Q: The target is a phage integrase N-terminal SAM-like domain-containing protein from Gammaproteobacteria, with this sequence: MMCKPGSPFLASIYEQMLTARYAIATINAYLYWIKFFIRYHQLRHPLSLGEAEVQQCLTFLACERRVAAKTQAQALNALVFLYKSVLQRPLGLSMAFQHSSKSPSCLVS

The starting binder is a nanobody, numbered sequentially along its chain: QVQLVESGGGLVQAGGSLRLSCAASGSITRIYGMGWYRQAPGKQREVVATSYSGGITSYADSVKGRFTISRDNDKNTVDLQMNNLKPEDTADYYCRALIVTRSLRDYEYWGQGTQVTVSS

Computed backbone of the complex, before any changes:
Amino acid sequence: MMCKPGSPFLASIYEQMLTARYAIATINAYLYWIKFFIRYHQLRHPLSLGEAEVQQCLTFLACERRVAAKTQAQALNALVFLYKSVLQRPLGLSMAFQHSSKSPSCLVS
Amino acid sequence: QVQLVESGGGLVQAGGSLRLSCAASGSITRIYGMGWYRQAPGKQREVVATSYSGGITSYADSVKGRFTISRDNDKNTVDLQMNNLKPEDTADYYCRALIVTRSLRDYEYWGQGTQVTVSS
Repeated sequence: MMCKPGSPFLASIYEQMLTARYAIATINAYLYWIKFFIRYHQLRHPLSLGEAEVQQCLTFLACERRVAAKTQAQALNALVFLYKSVLQRPLGLSMAFQHSSKSPSCLVS
Repeated sequence: QVQLVESGGGLVQAGGSLRLSCAASGSITRIYGMGWYRQAPGKQREVVATSYSGGITSYADSVKGRFTISRDNDKNTVDLQMNNLKPEDTADYYCRALIVTRSLRDYEYWGQGTQVTVSS
């Protein structure tokens, strides 16, 4: 097991998920998306962010990066985990975002 | 300002037990991780045990089955029950906490350390 270079926060998430018996591939994917989200919002603390910022990031993935729906779902799952399990501040169930699909609703700017 | 204070260290015979305690006090919005680290003379500081939200814990391989970490969220404390102690457990033990303050900044805080000496 290798601890990635980075913040103690991210290292703690890695250790938490490993202990909870998540598959290594899932851990790496979640840490990737958590880091992506933090970088996307200019290194702002996730507790200062919320549903709107998660929606923005997920919409960016769908509309700008054009990721597969499965990839966007993975990012959503990682962020849901971050807020629920790590920060104990679950995201709202009615959170809206542009899904990664063939639907062109990305035309809103 | 946040302060971590360790207690419970001391001298113990091999095979014995000690319980370390660490209390966090100050301007705390949330503690999302607490843990114990140790540093023996001439060695790098290493993780011993950590406790995360939801009761998820992690242990160094060298202490699994012998040490148990526990948290009390009402008291902002983390304890380390150390059983079947060995001379190689001799070290300074440090409490570490990852805390978000009222200004929503993450800070890593360390206690001053408590010495554990295990004699043969």

A: Every outcome here is a prediction, drawn from computed structures of the binder and target together.

Q: The first mutant combines T50N and G54E in the binder's CDR2 with E108D in CDR3. The starting design has no reliable pose, so their original contacts are unknown. Is binding preserved?

A: No, predicted binding is reduced. The mutant has no reliable pose either, so contacts cannot explain why. The starting design remains the incumbent, the best so far.

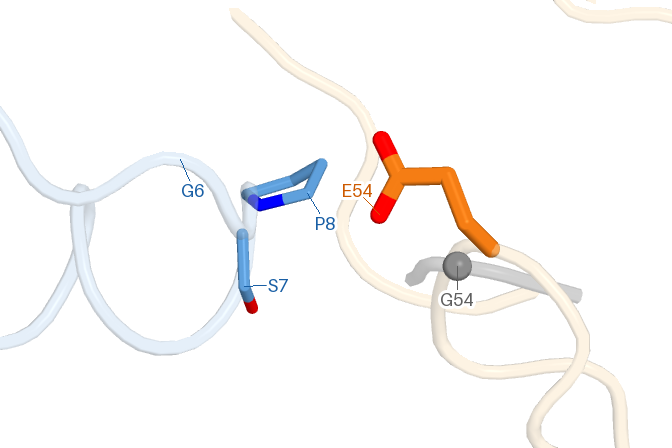
G54E near target G6, S7 and P8, with the old binder laid onto the new pose, the old side chain gray, the new one orange and target residues blue. Only one of the repeated predictions is pictured each time, with dashes for its possible hydrogen bonds; the text counts only contacts that most of the models share.

Q: How does R96S, in CDR3, look for binding? The arginine has no known partner.

A: Poor; modelled binding deteriorates. There is still no dependable pose to show what losing the long, positive side chain costs. R96 stays.

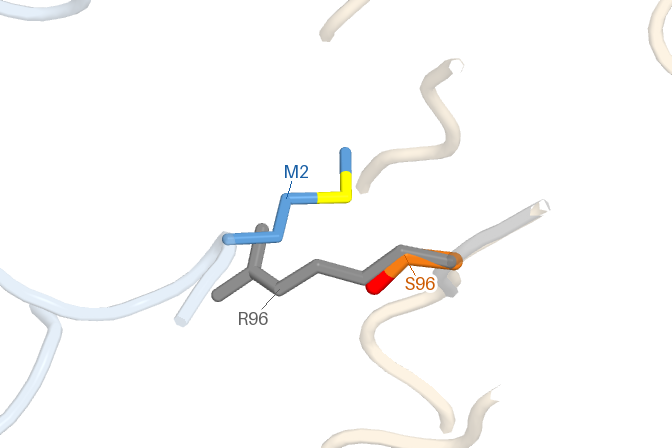
R96S and target M2, with the old binder laid onto the new pose.

Q: Do Y52N and S58T in CDR2, with L104V in CDR3, enhance binding? Again, the original contacts are unknown.

A: No, they are predicted to reduce it. The placement remains uncertain, no single edit can be blamed, and all three are dropped.

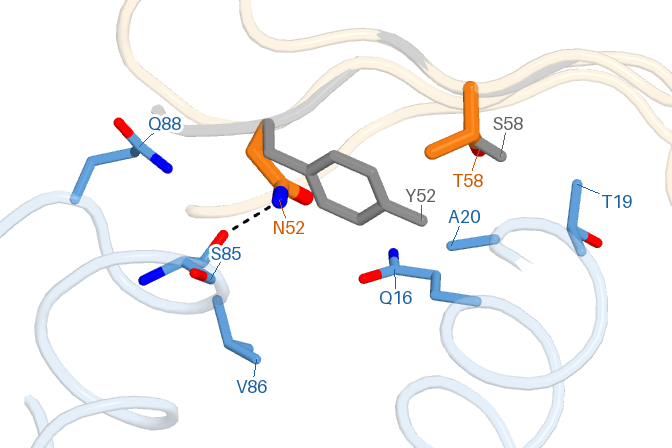
Y52N and S58T near target Q16, T19, A20, S85, V86 and Q88, with the old binder laid onto the new pose.

Q: Next come R30F in CDR1, G54A in CDR2 and V100I in CDR3, all at positions without established contacts. How does this mutant fare against the incumbent?

A: It fares better in the predictions, and a credible pose appears. Binder F30 lies against target V86, L87 and Q88, A54 meets target S85, and I100 rests on target H45 and L47. Each edit adds nonpolar character, which plausibly suits a surface with exposed valine and leucines, though the credit cannot be divided. This mutant becomes the incumbent.

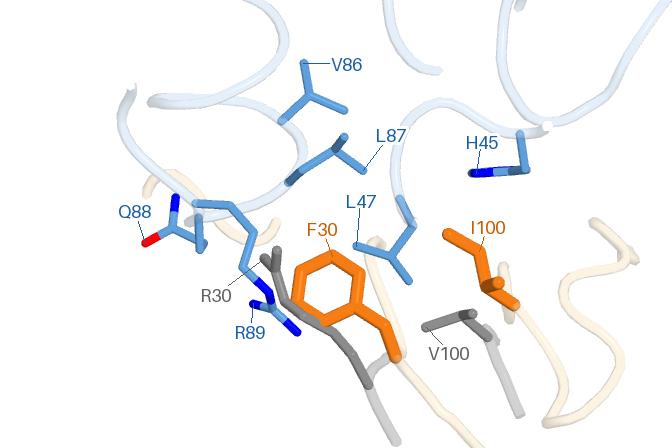
R30F and V100I with target H45, L47, V86, L87, Q88 and R89.

Q: F30S replaces the ring on target V86, L87 and Q88, while I100V shortens the side chain on target H45 and L47. Does the pair weaken or strengthen the grip?

A: It weakens the predicted grip, and the pose becomes uncertain again. Both edits remove nonpolar surface, so lost packing is a likely cause. A54, still present, is not enough to hold the pose. Both edits are discarded.

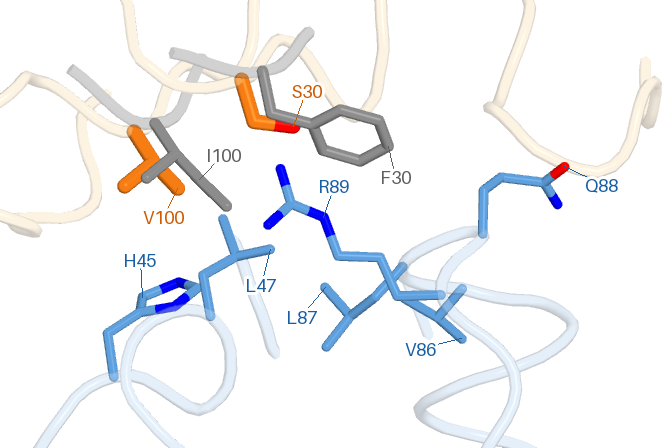
I100V and F30S with target H45, L47, V86, L87, Q88 and R89.

Q: Take F30Y, at that same ring, with S58H, where the CDR2 serine touches target T19. True or false: this mutant binds less tightly than the incumbent.

A: False; computed binding is roughly equal. Y30 keeps contact with target L87 and hydrogen-bonds to the backbone of target V86 and L87, while H58 only grazes target T19. The incumbent stands.

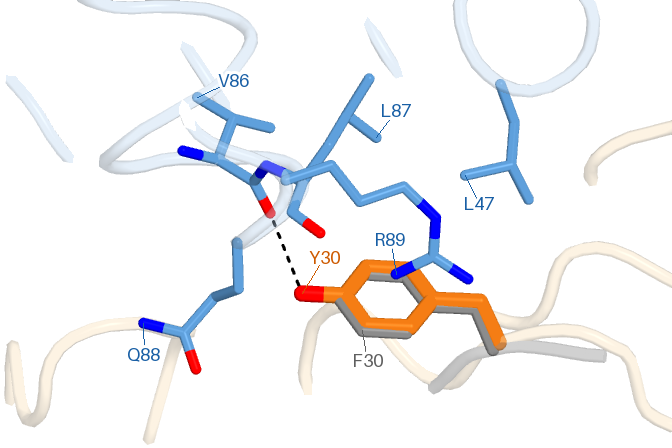
F30Y with target L47, V86, L87, Q88 and R89.

Q: Is binding preserved with F30Y alone, changing only the ring beside target V86, L87 and Q88?

A: Yes, it is predicted to be essentially preserved. The tyrosine leans on target L87 and hydrogen-bonds to the backbone of target V86. That bond may simply repay the cost of taking a hydroxyl out of water. Either ring seems to serve, and F30 stays.

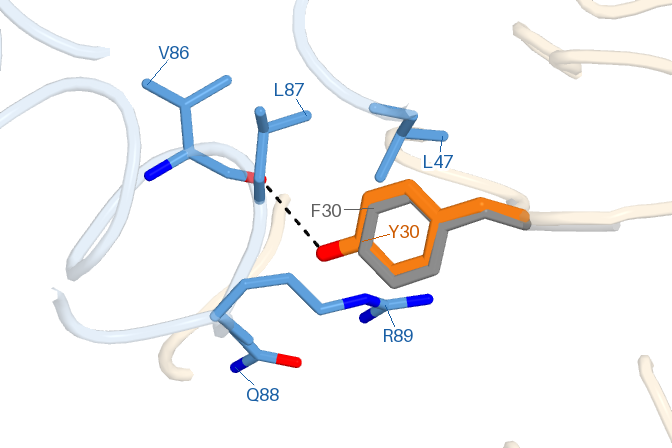
F30Y alone, with target L47, V86, L87, Q88 and R89.

Q: In CDR1, binder Y32 contacts target F9 and S12 and hydrogen-bonds to the F9 backbone. Binder Y52 lies along target S12, E15 and Q16, hydrogen-bonding to E15, and I100 sits on target H45 and L47. How do Y32W, Y52S and I100K look together?

A: Very poor; predicted binding deteriorates sharply, and no reliable pose remains. One ring grows, another disappears, and a charge replaces a side chain that lay against leucine. Any of these could be responsible, and none is kept.

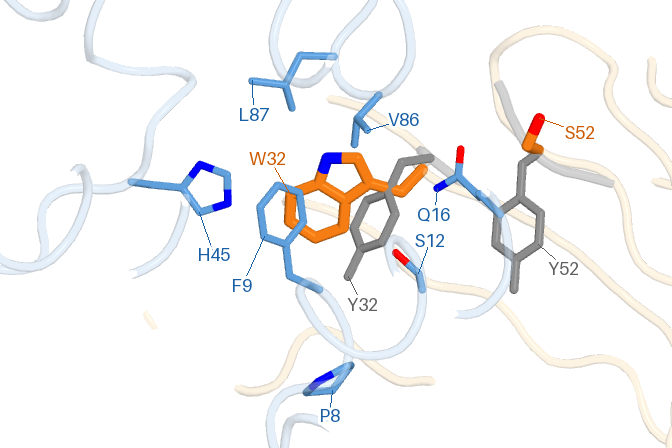
Y32W and Y52S with target P8, F9, S12, Q16, H45, V86 and L87, the mutant laid onto the earlier design's pose.

Q: Now F30S joins I56P in CDR2 and D106N in CDR3. Binder F30 covers target V86, L87 and Q88, I56 touches target Q16 and T19, and D106 contacts target F9 and hydrogen-bonds to its backbone. Does this enhance binding?

A: No, it greatly reduces modelled binding and leaves the pose unresolved. Losing the ring may again matter, but proline could also distort CDR2, and D106N removes a charge. The incumbent is unchanged.

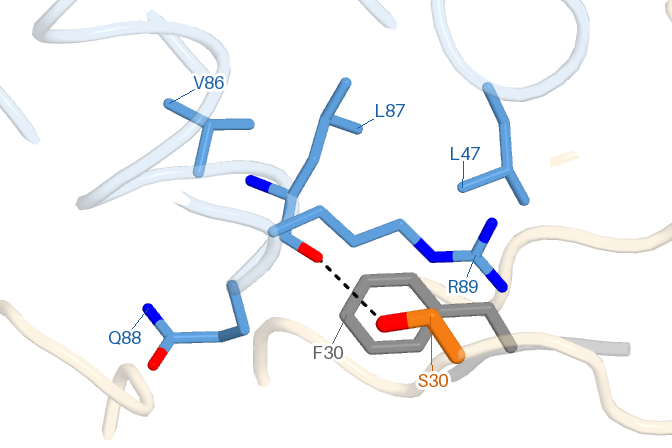
F30S with target L47, V86, L87, Q88 and R89.

Q: Binder S53, in CDR2, hydrogen-bonds to the backbone of target V86 and touches target Q88. How does S53W fare?

A: It fares worse by prediction, with no trustworthy pose. Tryptophan is probably too bulky to take over a close approach to the target backbone. It is not carried forward.

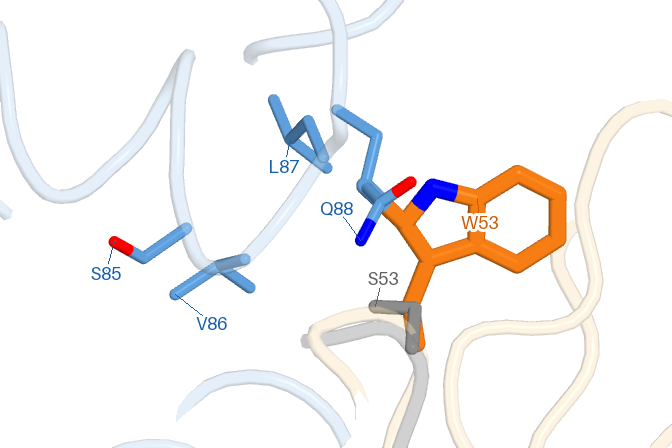
S53W with target S85, V86, L87 and Q88.

Q: Does S53N, replacing the same serine beside target V86 and Q88, weaken or strengthen the grip?

A: It strengthens the computed grip. Asparagine keeps both the backbone hydrogen bond and the contact with target Q88, although binder F30 no longer reaches Q88. The contacts do not explain the gain; perhaps the small amide makes the bond with better geometry. S53N enters the incumbent.

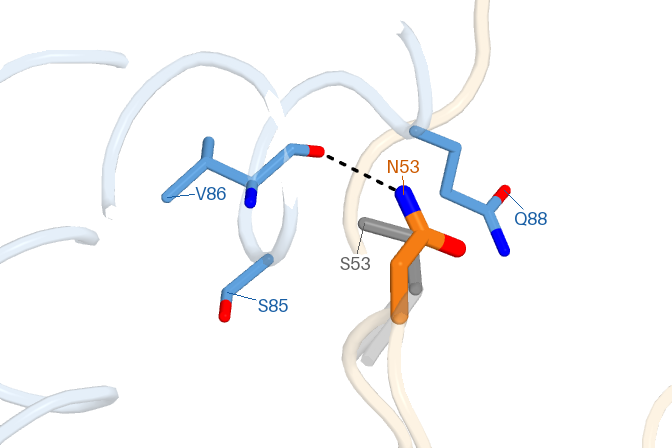
S53N with target S85, V86 and Q88.

Q: Y32F removes the hydroxyl from a residue that touches target P8, F9 and S12 and hydrogen-bonds to the F9 backbone. It comes with R105G, at a CDR3 arginine with no steady target contact. True or false: this mutant binds less tightly.

A: True, it is predicted to bind far less tightly, and its pose is uncertain. The missing hydroxyl may cost a hydrogen bond, while glycine may make CDR3 too flexible. Neither edit is retained.

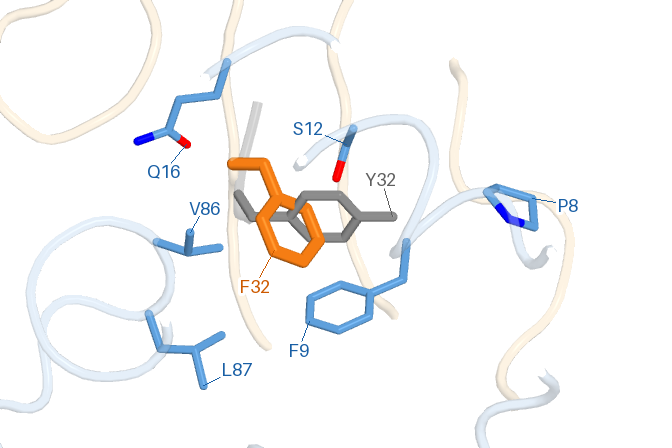
Y32F with target P8, F9, S12, Q16, V86 and L87.

Q: Now Y32F, at the same tyrosine, comes with T29L and I56V. Binder T29, in CDR1, brushes target L47, and I56 contacts target Q16 and T19. Is binding preserved?

A: No, modelled binding is reduced, though a pose survives. L29 packs against target L47. F32 keeps target F9 and S12 but loses P8 and the hydrogen bond, and V56 keeps only target T19. These losses may outweigh the leucine's contact. The milder drop also hints that R105G contributed to the previous one. The incumbent holds.

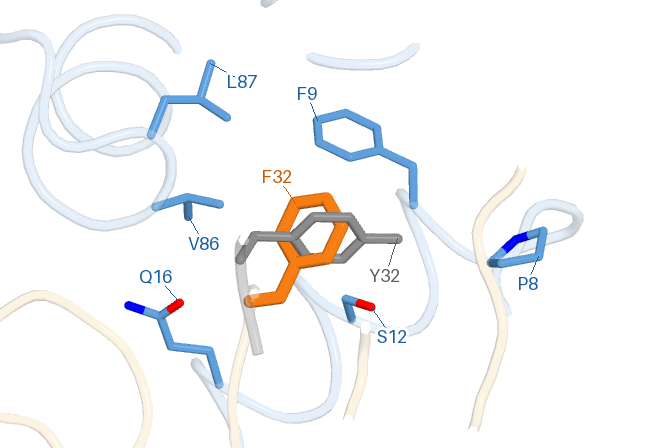
Y32F, from the triple mutant, with target P8, F9, S12, Q16, V86 and L87.

Q: How do S58Q and L104Q look? Binder S58 now just skims target T19, and L104 makes only glancing contact with target H45, L47 and S48.

A: Promising: predicted binding improves. Q58 still only skims target T19, while Q104 lies against target M1 and hydrogen-bonds to its backbone. Swapping a poorly buried leucine for a polar residue may help, but chain ends are often mobile and neither edit is tested alone. Both join the incumbent.

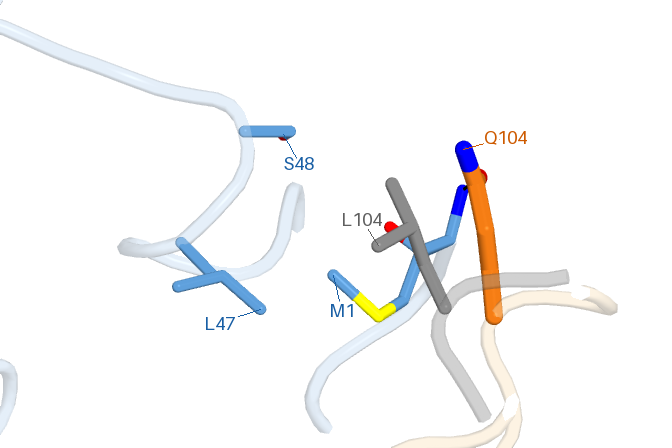
L104Q with target M1, L47 and S48.

Q: Binder F30 now rests on target L47 and L87, N53 hydrogen-bonds to the backbone of target V86 and touches target Q88, and T57, in CDR2, grazes target T19. Do F30W, N53Q and T57W enhance binding?

A: No, they reduce computed binding severely. W30 adds target F9 to its contacts, Q53 bonds instead to target Q16 and the backbone of target S85, and W57 finds no steady partner. Binder Y52 gains target S12 and Q58 bonds to target T19, but A54 loses target S85 and I56 loses target Q16 and T19. The larger residues seem to unseat CDR2, and the new bonds apparently do not compensate. All three edits are dropped.

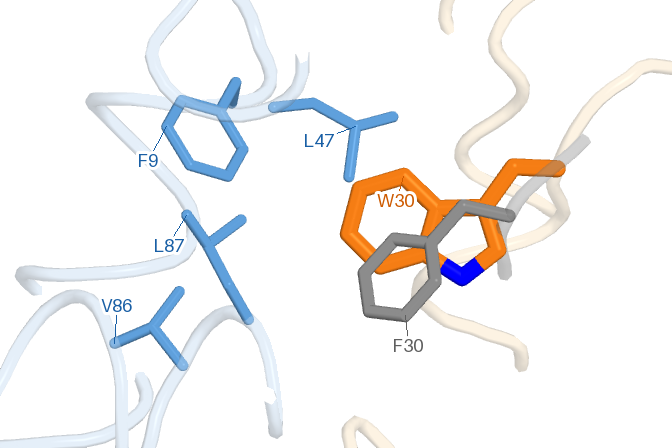
F30W with target F9, L47, V86 and L87.

Q: Binder I100 touches target M1, H45 and L47, while D106 contacts target P8 and F9 and hydrogen-bonds to the F9 backbone. How does a mutant with I100M and D106S fare?

A: It is predicted to fare better. M100 keeps target H45 and L47, and S106 keeps contact with target F9 without the bond. Binder Y32 gives up target P8 and the F9 backbone to hydrogen-bond with target H45. Binder Y52 gains target T19, and the N53 backbone bonds to target Q16. A flexible methionine and a smaller, uncharged serine may together let the loops settle more snugly. This is the new incumbent.

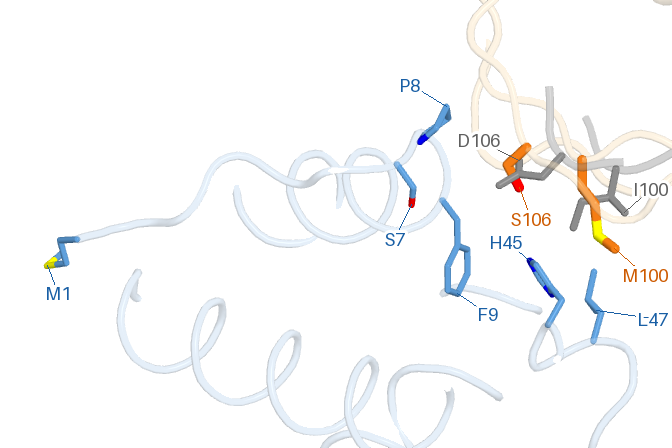
D106S and I100M with target M1, S7, P8, F9, H45 and L47.

Q: Binder R96 forms a salt bridge with target E15. Does R96H weaken or strengthen the grip?

A: It weakens the predicted grip greatly, and the pose is no longer reliable. Histidine is shorter and mostly neutral, so it probably cannot sustain the salt bridge. That fits the earlier decline with R96S, although no pose was established then. Arginine stays.

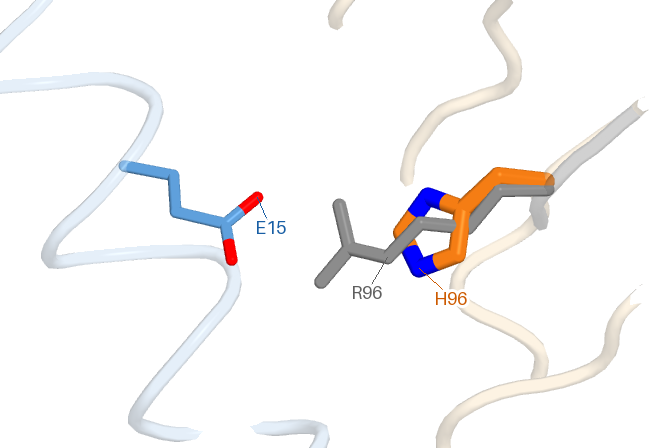
R96H and target E15, with the mutant laid onto the earlier design's pose.

Q: Binder I56 spans target Q16, T19 and A20. True or false: the I56G mutant binds less tightly.

A: True, modelled binding is weaker. Glycine makes no steady contact, and the pose shifts. Binder Y32 and N53 gain contact with target V86, and the A54 backbone bonds to target Q16. However, Y32 loses target S12 and its bond to H45, and Y52 loses its packing against target E15. The isoleucine seems to brace the binder against this helix, and it stays.

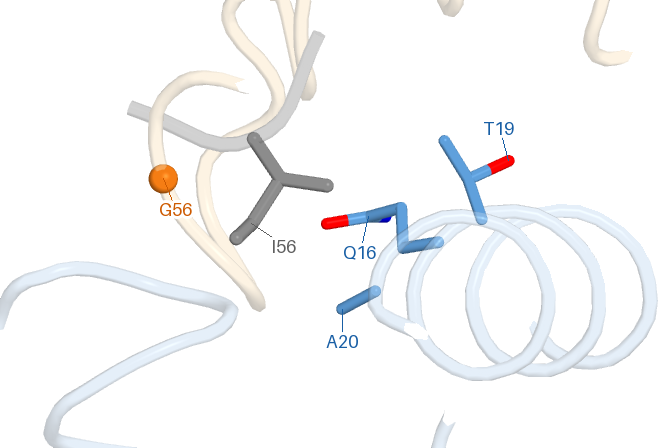
I56G with target Q16, T19 and A20.

Q: Binder S106 sits against target F9. Is binding preserved with S106I?

A: No, predicted binding is greatly reduced, with no dependable pose. Although its neighbour is aromatic, this spot may lack room for a bulky, branched side chain, or may need a polar one, since both aspartate and serine support a pose. The edit is dropped.

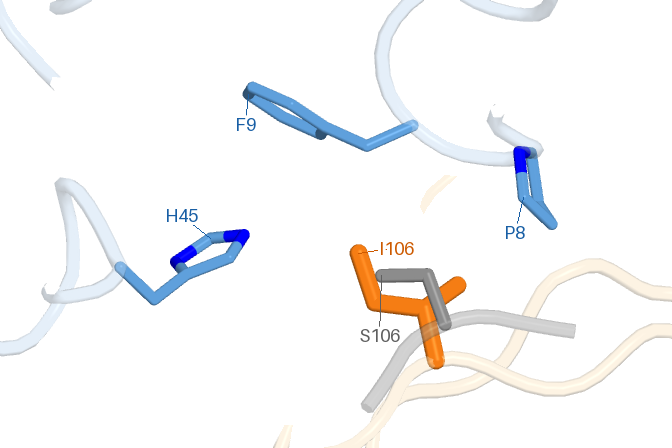
S106I with target P8, F9 and H45.

Q: Which design is best overall?

A: The incumbent carrying R30F, S53N, G54A, S58Q, V100M, L104Q and D106S. It is predicted to bind far better than the start and has a confidently modelled interface. Its sequence is: QVQLVESGGGLVQAGGSLRLSCAASGSITFIYGMGWYRQAPGKQREVVATSYNAGITQYADSVKGRFTISRDNDKNTVDLQMNNLKPEDTADYYCRALIMTRSQRSYEYWGQGTQVTVSS

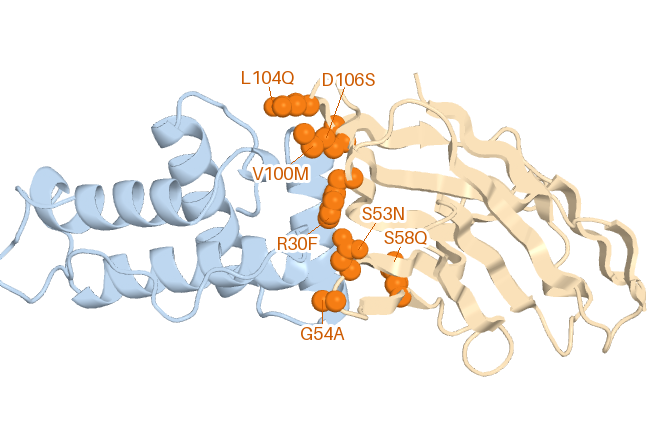
The whole final complex, with the target pale blue, the binder pale orange and the side chains that differ from the start as orange spheres.

Q: What does this target want from a binder?

A: The predictions favor nonpolar cover for target L47 and L87: phenylalanine or tyrosine at binder position 30, and methionine or isoleucine at 100, which also meets target H45. They favor tyrosine at 32, lying on target F9 and S12 with its hydroxyl available for bonding.

Along the target helix from S12 to A20, they favor binder R96 paired with target E15, Y52 hydrogen-bonded to that same glutamate, and I56 across target Q16, T19 and A20. Binder L98 and Q58 add contacts with target S12 and T19 respectively. Compact residues suit the closer approaches: asparagine at 53 for the backbone of target V86, alanine at 54 by target S85, and serine at 106 by target F9.

Single edits argue against tryptophan at 53, isoleucine at 106, glycine at 56, and serine or histidine at 96. Combined edits suggest, less firmly, avoiding serine at 30, the loss of either tyrosine at 32 and 52, and enlarging several side chains at once.